Engineer: The target is flagellar protein FliT from Paenibacillus: MMIQAMTFKLSQQIDDYLDLLNYAKLIGDLEWSADILQTLETLYNTGEEELRKDLEEQLWRQFDQVNARMMDLFVQIRQSEDEAHKQILLEQMWTLKLERITISQQLKTHTDKI

The starting antibody Fv, with its heavy (HC) and light (LC) chains each numbered sequentially, is: VH: QVQLQESGAELVRPGASVKLSCKASGYTSTDYQMNWVKQRPGQGLEWIGNIFPKSGNANYNQKFKDKATLTVDKSSNTAYIQLSSPTSEDSAVYYCTRIDEYGAYWGQGTTLTVSA VL: DIQLTQSPALMSASPGEKVTMTCSASSSVAVIYWYQQKPRSSPKPWIYLVFNLASGVPARFSGSGSGTSYSLTISSMEAEDAATYYCQQLKDNRYTFGGGTKLELK

Folding the sequences together gives this model.
């Protein structure tokens, strides 16, 4: 699974806690430093889950868009009486089939890891 | 097994139109596109365009739309690329390639040299 | 046409190192193919439909990504992996290539 960097808002929050950690270390507060480190660990884990959910949502959106385009082409092919035009539409359908196959494989792989 | 056989190396004078060919053999379907790819010495791959043999429909990279013309002879399973008004910038290896659901097939490449 | 930007343009790796190279698209695409090319040779199909290994490609290779960001990864570099790698996208029957990543053995 490819994981992108954390979201901008979560990254800002982590930066804030890193600043607090530096200050806690500066004044020698070991207990506060440990609490900050634990909070940072939780934020990193949350960031990974948010990236995973964002990727899944993006994949489903792409899948729906491809399926909608394929349905539109299917209707046009069924209604066409011009064989040359129909052949051009079939060539567009073939490329969308590759896209659908690829997105389906990504969704299956992503889901299987859950 | 699909095989793409390209025409032999060409040496042409500037402005002398040139036409390169790519013959598909083995188990092939005219439903698949044929792509043309340019590679200058030491440079990367540039997609020129493709043609779908069954419809004759061609798609071109905008960079090449005024340079290249793609045609096909369905009876011989042969695709062609014609380069208009060649210059030294057109000196390159030209590949034909066909893409399917399992990968791609590449010709051996045709070297075109346009003399100065 | 969709532009594909491969990064880095040139990289080196020692045997055993993990290698990752990227392919970024100017707009969203769903299908990426990867090719390996060695000097004086035609490009070879390497990865198709984003993450499927072409016939004969070692299992140490993998592909990943979606949308505008795609990657090719070698889990453990071997000397024979030194080559130039190209990505290609297929959206709207327009099959543009990236500029390539040249991978050298350190």
């Amino acid at each position: 699974m490819m994981i992108q960097a954390m979201t901008f808002k979560l990254s800002q929050q982590i930066d804030d806690y890193l600043d607090l950690l530096n200050y806690a270390k500066l004044i020698g507060d070991l207990e506060w430093s440990a609490d900050i480190l634990q909070t940072l660990e939780t934020l990193y884990n949350t960031g990974e889950e948010e990236l995973r959910k964002d990727l899944e949502e993006q994949l489903w959106r792409q899948f729906d868009q491809v399926n909608a385009r394929m349905m539109d082409l299917f209707v046009q092919i069924r209604q066409s009486e011009d064989e040359a035009h129909k052949q051009i539409l079939l060539e567009q359908m073939w490329t969308l089939k590759l896209e659908r196959i690829t997105i389906s494989q990504q969704l299956k792989t992503h889901t299987d890891k859950i | 097994q699909v095989q793409l056989q390209e025409s032999g190396a060409e040496l042409v004078r500037p402005g002398a139109s040139v036409k390169l060919s790519c013959k598909a053999s083995g188990y092939t379907s005219t439903d698949y596109q044929m792509n043309w790819v340019k590679q200058r010495p030491g440079q990367g791959l540039e997609w020129i365009g493709n043609i779908f043999p069954k419809s004759g429909n061609a798609n071109y990279n905008q960079k090449f739309k005024d340079k290249a013309t793609l045609t096909v002879d369905k009876s011989s399973n042969t695709a062609y690329i014609q380069l208009s008004s060649p210059t030294s910038e057109d000196s390159a290896v030209y590949y034909c390639t066909r893409i399917d659901e399992y990968g791609a097939y590449w010709g051996q490449g045709t070297t075109l040299t346009v003399s100065a | 046409d969709i532009q594909l930007t491969q990064s880095p343009a040139l990289m080196s790796a020692s045997p055993g190192e993990k290698v990752t190279m990227t392919c970024s698209a100017s707009s969203s695409v769903a299908v990426i193919y990867w090719y390996q090319q060695k000097p004086r040779s035609s490009p070879k199909p390497w990865i198709y439909l984003v993450f499927n290994l072409a016939s004969g490609v070692p299992a140490r290779f993998s592909g990943s990504g979606s949308g505008t960001s795609y990657s090719l990864t070698i889990s453990s570099m071997e000397a024979e992996d030194a080559a130039t790698y190209y990505c290609q996208q297929l959206k709207d029957n327009r099959y543009t290539f990236g500029g390539g990543t040249k991978l050298e053995l350190k």

Analyst: All structures and binding outcomes here are computational estimates, and none has been measured.

Engineer: What does LC A30G do to binding?

Analyst: It is predicted to weaken binding greatly. LC Ala30 rests against the target's Glu99 and Ile103, and with glycine there is no reliable bound pose. Losing the methyl group probably costs packing and loosens the loop. The starting design remains the incumbent.

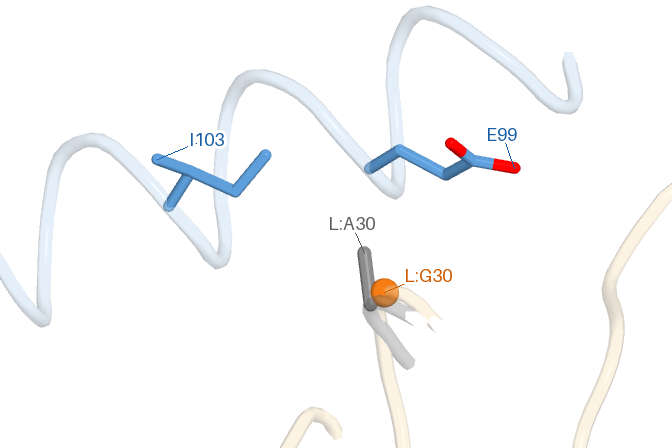
LC A30G overlaid on the earlier pose near target Glu99 and Ile103, with the old side chain gray, the new orange and target residues blue. These views use one predicted model apiece and draw its polar contacts as dashes; a bond that most other predictions lack is treated as absent in the text.

Engineer: What does HC Q33F + LC V31T do to affinity?

Analyst: It raises predicted affinity, and the pair becomes the incumbent. HC Gln33 only grazes target Trp94, whereas phenylalanine lays its ring against both Trp94 and Glu91. LC Val31 touches target Leu98 and Glu99, while threonine, similar in size but carrying a hydroxyl, instead contacts and hydrogen-bonds to Thr102. HC Asn57 and LC Tyr95 also gain hydrogen bonds, to target Glu91 and Thr95 respectively. Either mutation, or both, could be responsible.

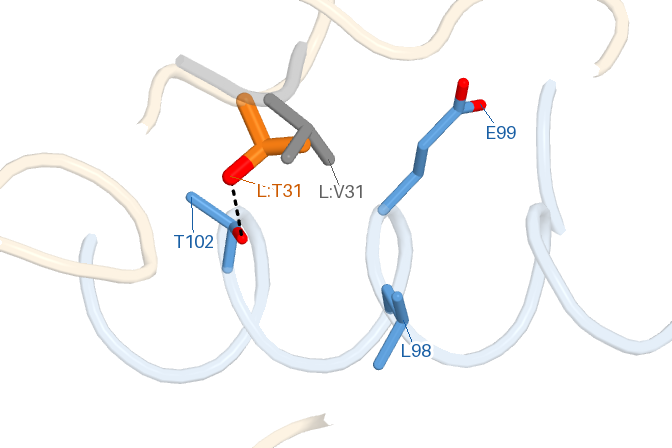
LC V31T with target Leu98, Glu99 and Thr102.

Engineer: How does LC V50I affect recognition of the target?

Analyst: Recognition suffers in the prediction, so valine stays. Isoleucine keeps the contact with target Thr102 and adds Gln106, so the contacts don't explain the loss.

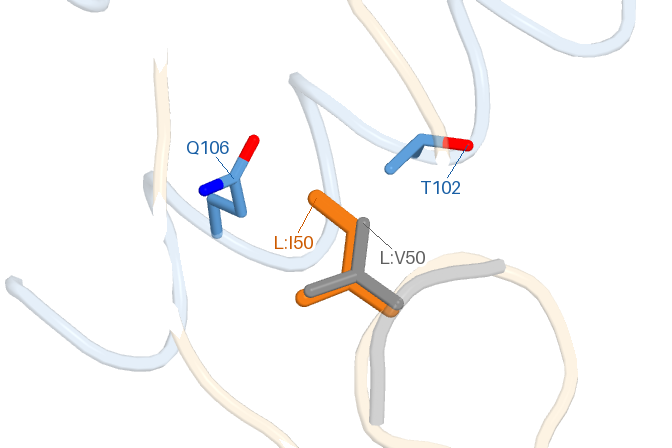
LC V50I with target Thr102 and Gln106.

Engineer: So if I introduce LC L90N + LC N93S, does binding go down?

Analyst: Yes, predicted binding drops sharply, and the incumbent stands. LC Leu90 lies against target Thr95 and Leu98, while LC Asn93 hydrogen-bonds to Thr95 and the Glu91 backbone. The variant has no dependable pose. Making the first residue polar and shortening the second could each undermine this patch.

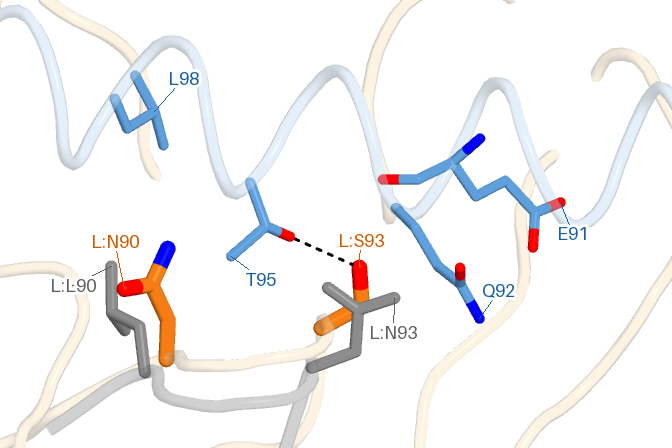
LC L90N + LC N93S with target Glu91, Gln92, Thr95 and Leu98.

Engineer: What happens to binding with HC P53V + LC S28G?

Analyst: Predicted binding strengthens, making this the new incumbent. Neither proline nor valine at HC 53 touches the target consistently, and glycine gives up LC Ser28's hydrogen bond to target Gln62. The contacts don't account for the gain, though both mutations could alter how their loops bend.

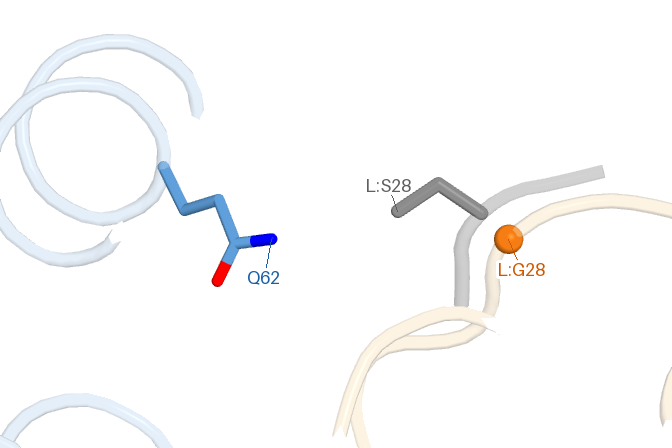
LC S28G with target Gln62.

Engineer: What does LC A30V do to affinity?

Analyst: Nothing meaningful is predicted, so alanine stays. Valine meets the same target residues, Glu99 and Ile103. Together with the glycine result, this suggests a small side chain is needed but extra bulk adds little.

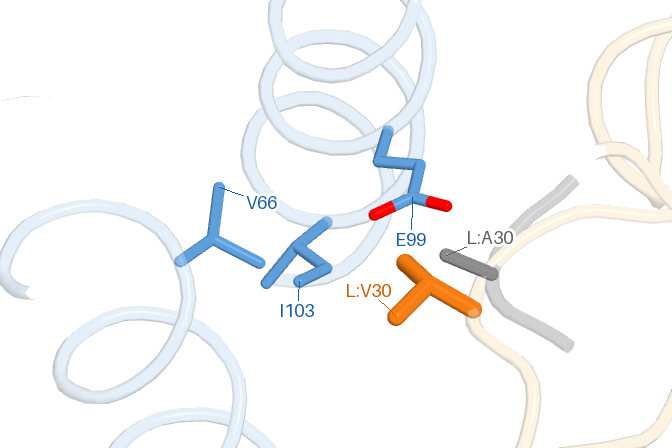
LC A30V with target Val66, Glu99 and Ile103.

Engineer: Can you explain the effect of HC F52Y on recognition?

Analyst: Modelled recognition looks essentially the same, and phenylalanine stays. Both rings sit against target Glu91 and Trp94, and the added hydroxyl finds no hydrogen bond to the target.

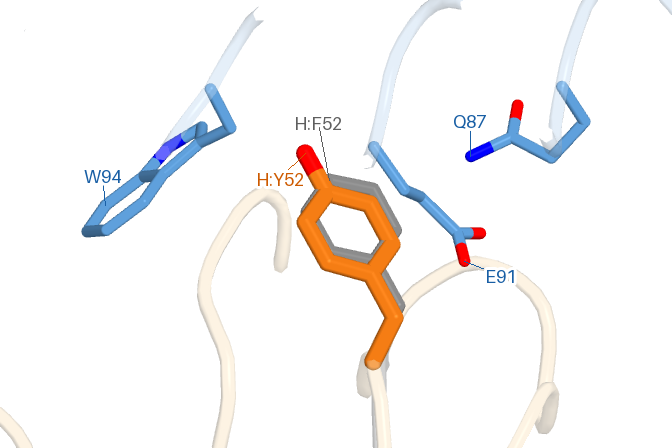
HC F52Y with target Gln87, Glu91 and Trp94.

Engineer: If I introduce HC S55R, does binding go down?

Analyst: Yes, steeply in the prediction, so serine stays. HC Ser55 nestles against target Gln87 and hydrogen-bonds to Glu91. Arginine might seem a natural partner for glutamate, but no credible pose emerges. It is probably too long for this spot.

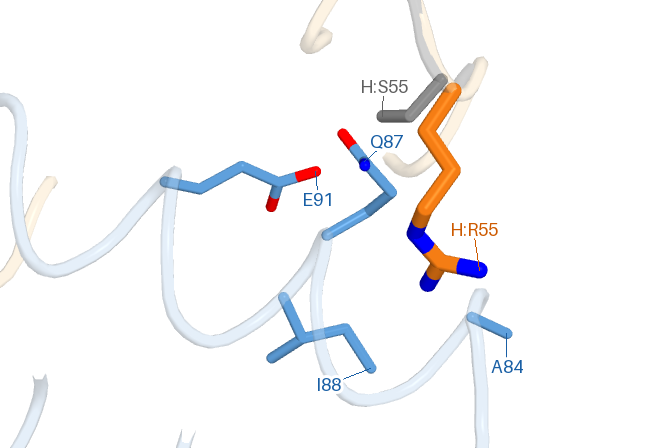
HC S55R with target Ala84, Gln87, Ile88 and Glu91.

Engineer: What does HC F33I + HC F52Y do to binding?

Analyst: It weakens predicted binding greatly, and neither is kept. HC Ile33 still touches target Trp94 but loses Glu91. HC Tyr52 leaves Trp94 and lies against target Gln87, Leu90 and Glu91, and HC Ser55 loses its hydrogen bond. Since HC F52Y alone is neutral, losing the ring at HC 33 is the likelier cause, though the two may interact.

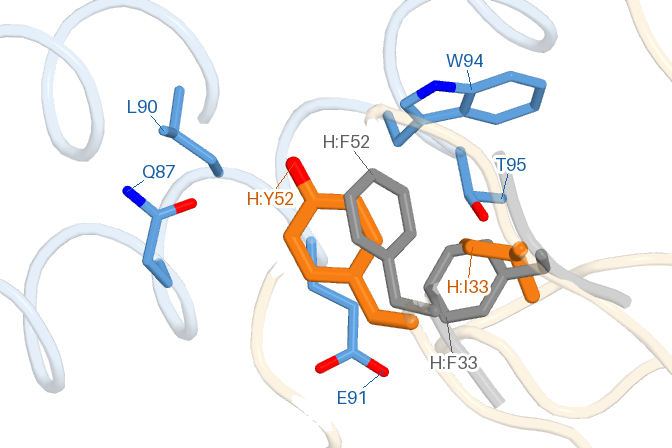
HC F33I + HC F52Y with target Gln87, Leu90, Glu91, Trp94 and Thr95.

Engineer: How does affinity respond to LC F51L?

Analyst: Predicted affinity rises, and this becomes the incumbent. Leucine keeps phenylalanine's contact with target Gln106. LC Leu49 now reaches target Thr102, LC Val50 reaches Gln106, and the LC Val29 backbone hydrogen-bonds to Gln62. The smaller side chain may let the light chain settle closer to the helices.

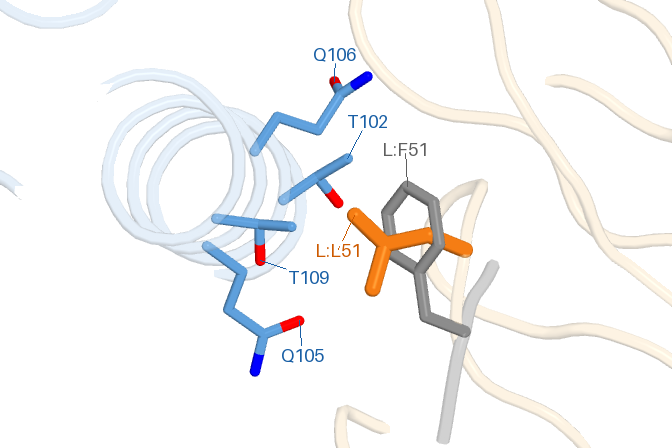
LC F51L with target Thr102, Gln105, Gln106 and Thr109.

Engineer: What is the effect of HC S55K on recognition?

Analyst: Predicted recognition suffers badly, so serine stays. Lysine only brushes target Gln87 and lacks serine's hydrogen bond to Glu91, while HC Phe52 comes away from Glu91 and Trp94. As with arginine, a long, positive side chain seems to fit poorly.

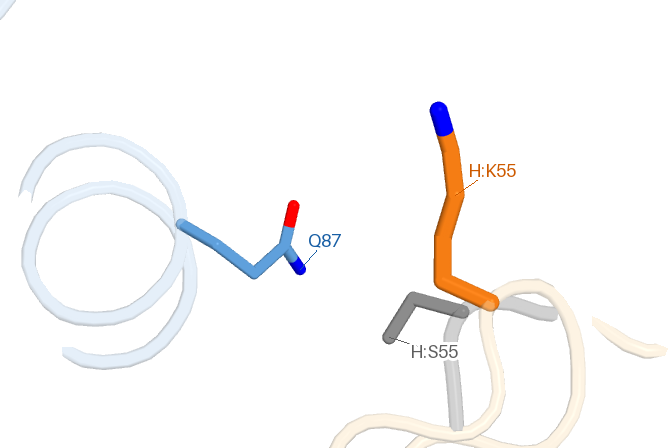
HC S55K near target Gln87, with the old binder overlaid on the new pose.

Engineer: So with LC T31L, does binding go down?

Analyst: Yes, it is predicted to drop, and threonine stays. Leucine spreads across target Leu98, Glu99 and Thr102 but cannot keep the hydrogen bond to Thr102. HC Asp31 and HC Phe52 also lose target Trp94. A compact hydroxyl apparently suits this site better than broader hydrophobic contact.

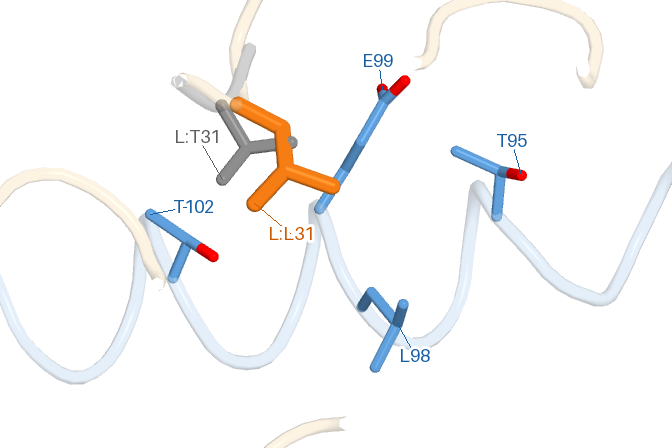
LC T31L with target Thr95, Leu98, Glu99 and Thr102.

Engineer: What does HC F33I + LC L90F do to binding?

Analyst: Predicted binding is much weaker, so the incumbent stands. HC Ile33 again holds target Trp94 but loses Glu91. LC Phe90 touches target Thr95 and Leu98 as leucine does, yet the hydrogen bonds from LC Tyr95 to Thr95 and from HC Asp31 to Trp94 disappear. HC F33I is a repeat suspect, but neither mutation appears alone.

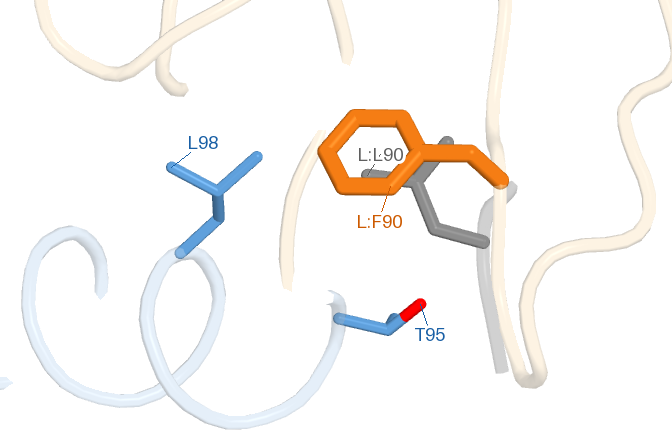
LC L90F with target Thr95 and Leu98.

Engineer: What does HC D31V + HC I99W do to affinity?

Analyst: It lowers predicted affinity greatly, and both are discarded. In the incumbent, HC Asp31 hydrogen-bonds through its backbone to target Trp94, and HC Ile99 leans on Leu98. The variant finds no trustworthy pose. Tryptophan may crowd the interface, or valine may shift the loop that presents that backbone.

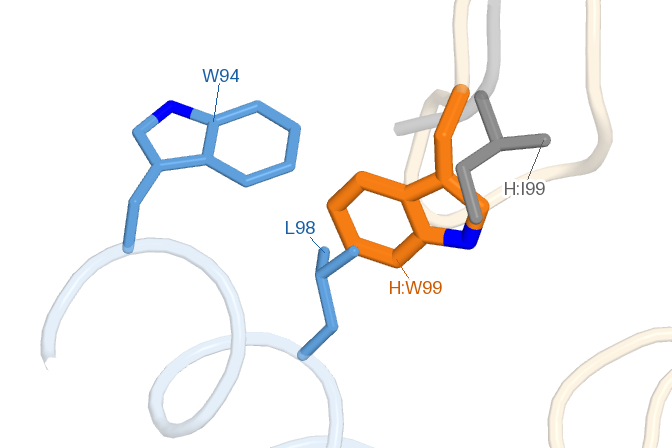
HC I99W overlaid on the earlier pose near target Trp94 and Leu98.

Engineer: How well does the binder recognise the target with HC F52A?

Analyst: Less well in the prediction, so phenylalanine stays. Alanine still touches target Glu91 but no longer reaches Trp94, and HC Asp31 loses its bond to that tryptophan. Since tyrosine alone is tolerated here, the ring seems to be what matters.

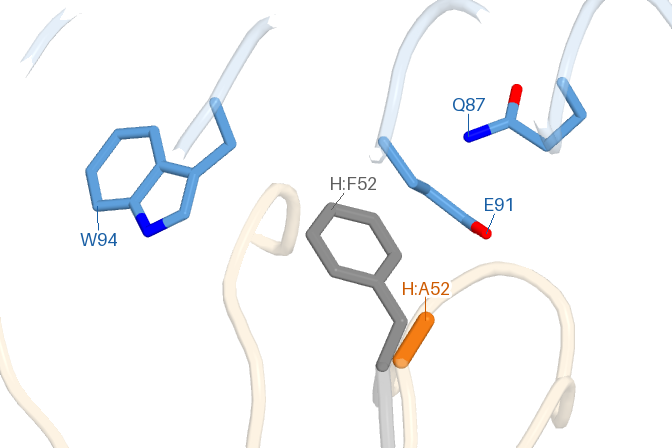
HC F52A with target Gln87, Glu91 and Trp94.

Engineer: And if I introduce HC K54G, does binding go down?

Analyst: Yes, predicted binding falls, and lysine stays. It has no lasting target contact and glycine only skims target Gln87, so the effect is probably indirect. A looser loop may shift the pose, since HC Asp31, LC Leu49 and LC Val50 each lose a contact.

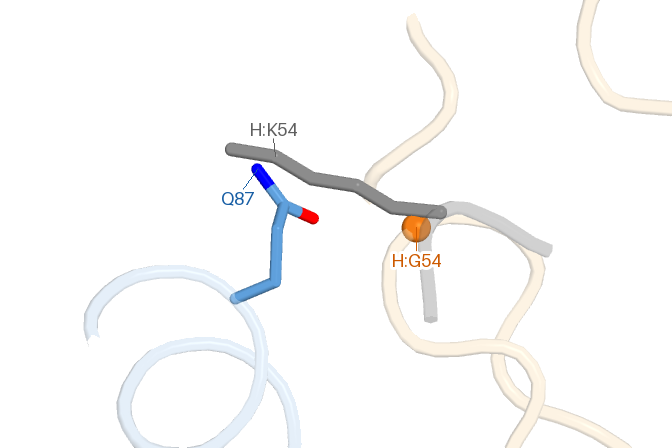
HC K54G near target Gln87, with the old binder overlaid on the new pose.

Engineer: What does LC L51I do to binding?

Analyst: Nothing notable; predicted binding holds steady, and leucine stays. Isoleucine keeps target Gln106 and adds Gln105, so either branched side chain seems to fit.

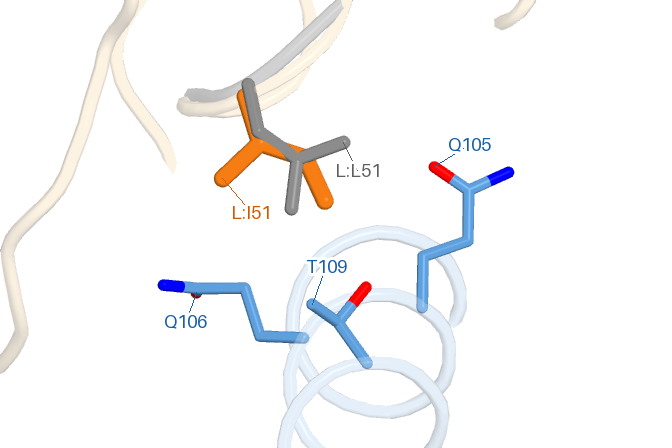
LC L51I with target Gln105, Gln106 and Thr109.

Engineer: Which design comes out best overall?

Analyst: The incumbent carrying HC Q33F + HC P53V + LC S28G + LC V31T + LC F51L. It has a confidently modelled interface and is predicted to bind far better than the start: VH: QVQLQESGAELVRPGASVKLSCKASGYTSTDYFMNWVKQRPGQGLEWIGNIFVKSGNANYNQKFKDKATLTVDKSSNTAYIQLSSPTSEDSAVYYCTRIDEYGAYWGQGTTLTVSA VL: DIQLTQSPALMSASPGEKVTMTCSASSGVATIYWYQQKPRSSPKPWIYLVLNLASGVPARFSGSGSGTSYSLTISSMEAEDAATYYCQQLKDNRYTFGGGTKLELK

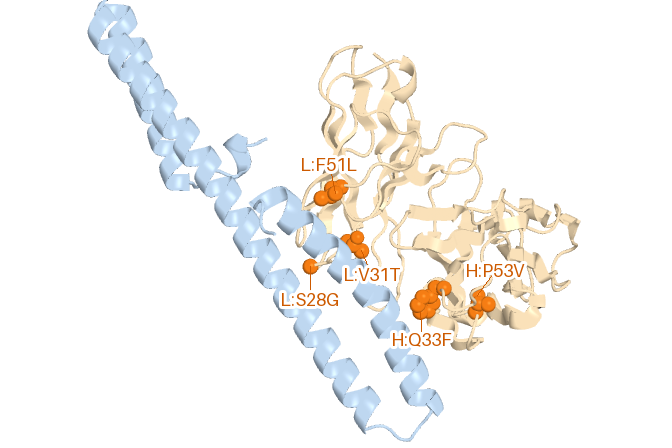
The whole final complex, with the target pale blue, the binder pale orange and side chains that differ from the start as orange spheres.

Engineer: What does this target want from a binder?

Analyst: The predictions favor a close fit along the target's helical face from Gln87 to Gln106. Around target Glu91 and Trp94, they favor aromatic rings at HC 33 and HC 52, with small, polar HC Ser55 and HC Asn57 hydrogen-bonding to the glutamate. Target Thr95 and Leu98 are met by aliphatic side chains, LC Leu90 on both and HC Ile99 on Leu98, while LC Asn93 and LC Tyr95 hydrogen-bond to Thr95. HC Glu101 adds a salt bridge to target Lys97, though no round tests it.

Further along, they favor alanine or valine at LC 30 against target Glu99 and Ile103, and threonine at LC 31 for Thr102. Beside target Gln106, they favor valine over isoleucine at LC 50, and leucine or isoleucine over phenylalanine at LC 51.

They disfavor long, positive side chains at HC 55, removing the ring at HC 52 or probably HC 33, leucine at LC 31, and glycine at LC 30 or HC 54. Touching more target residues does not by itself improve predicted binding.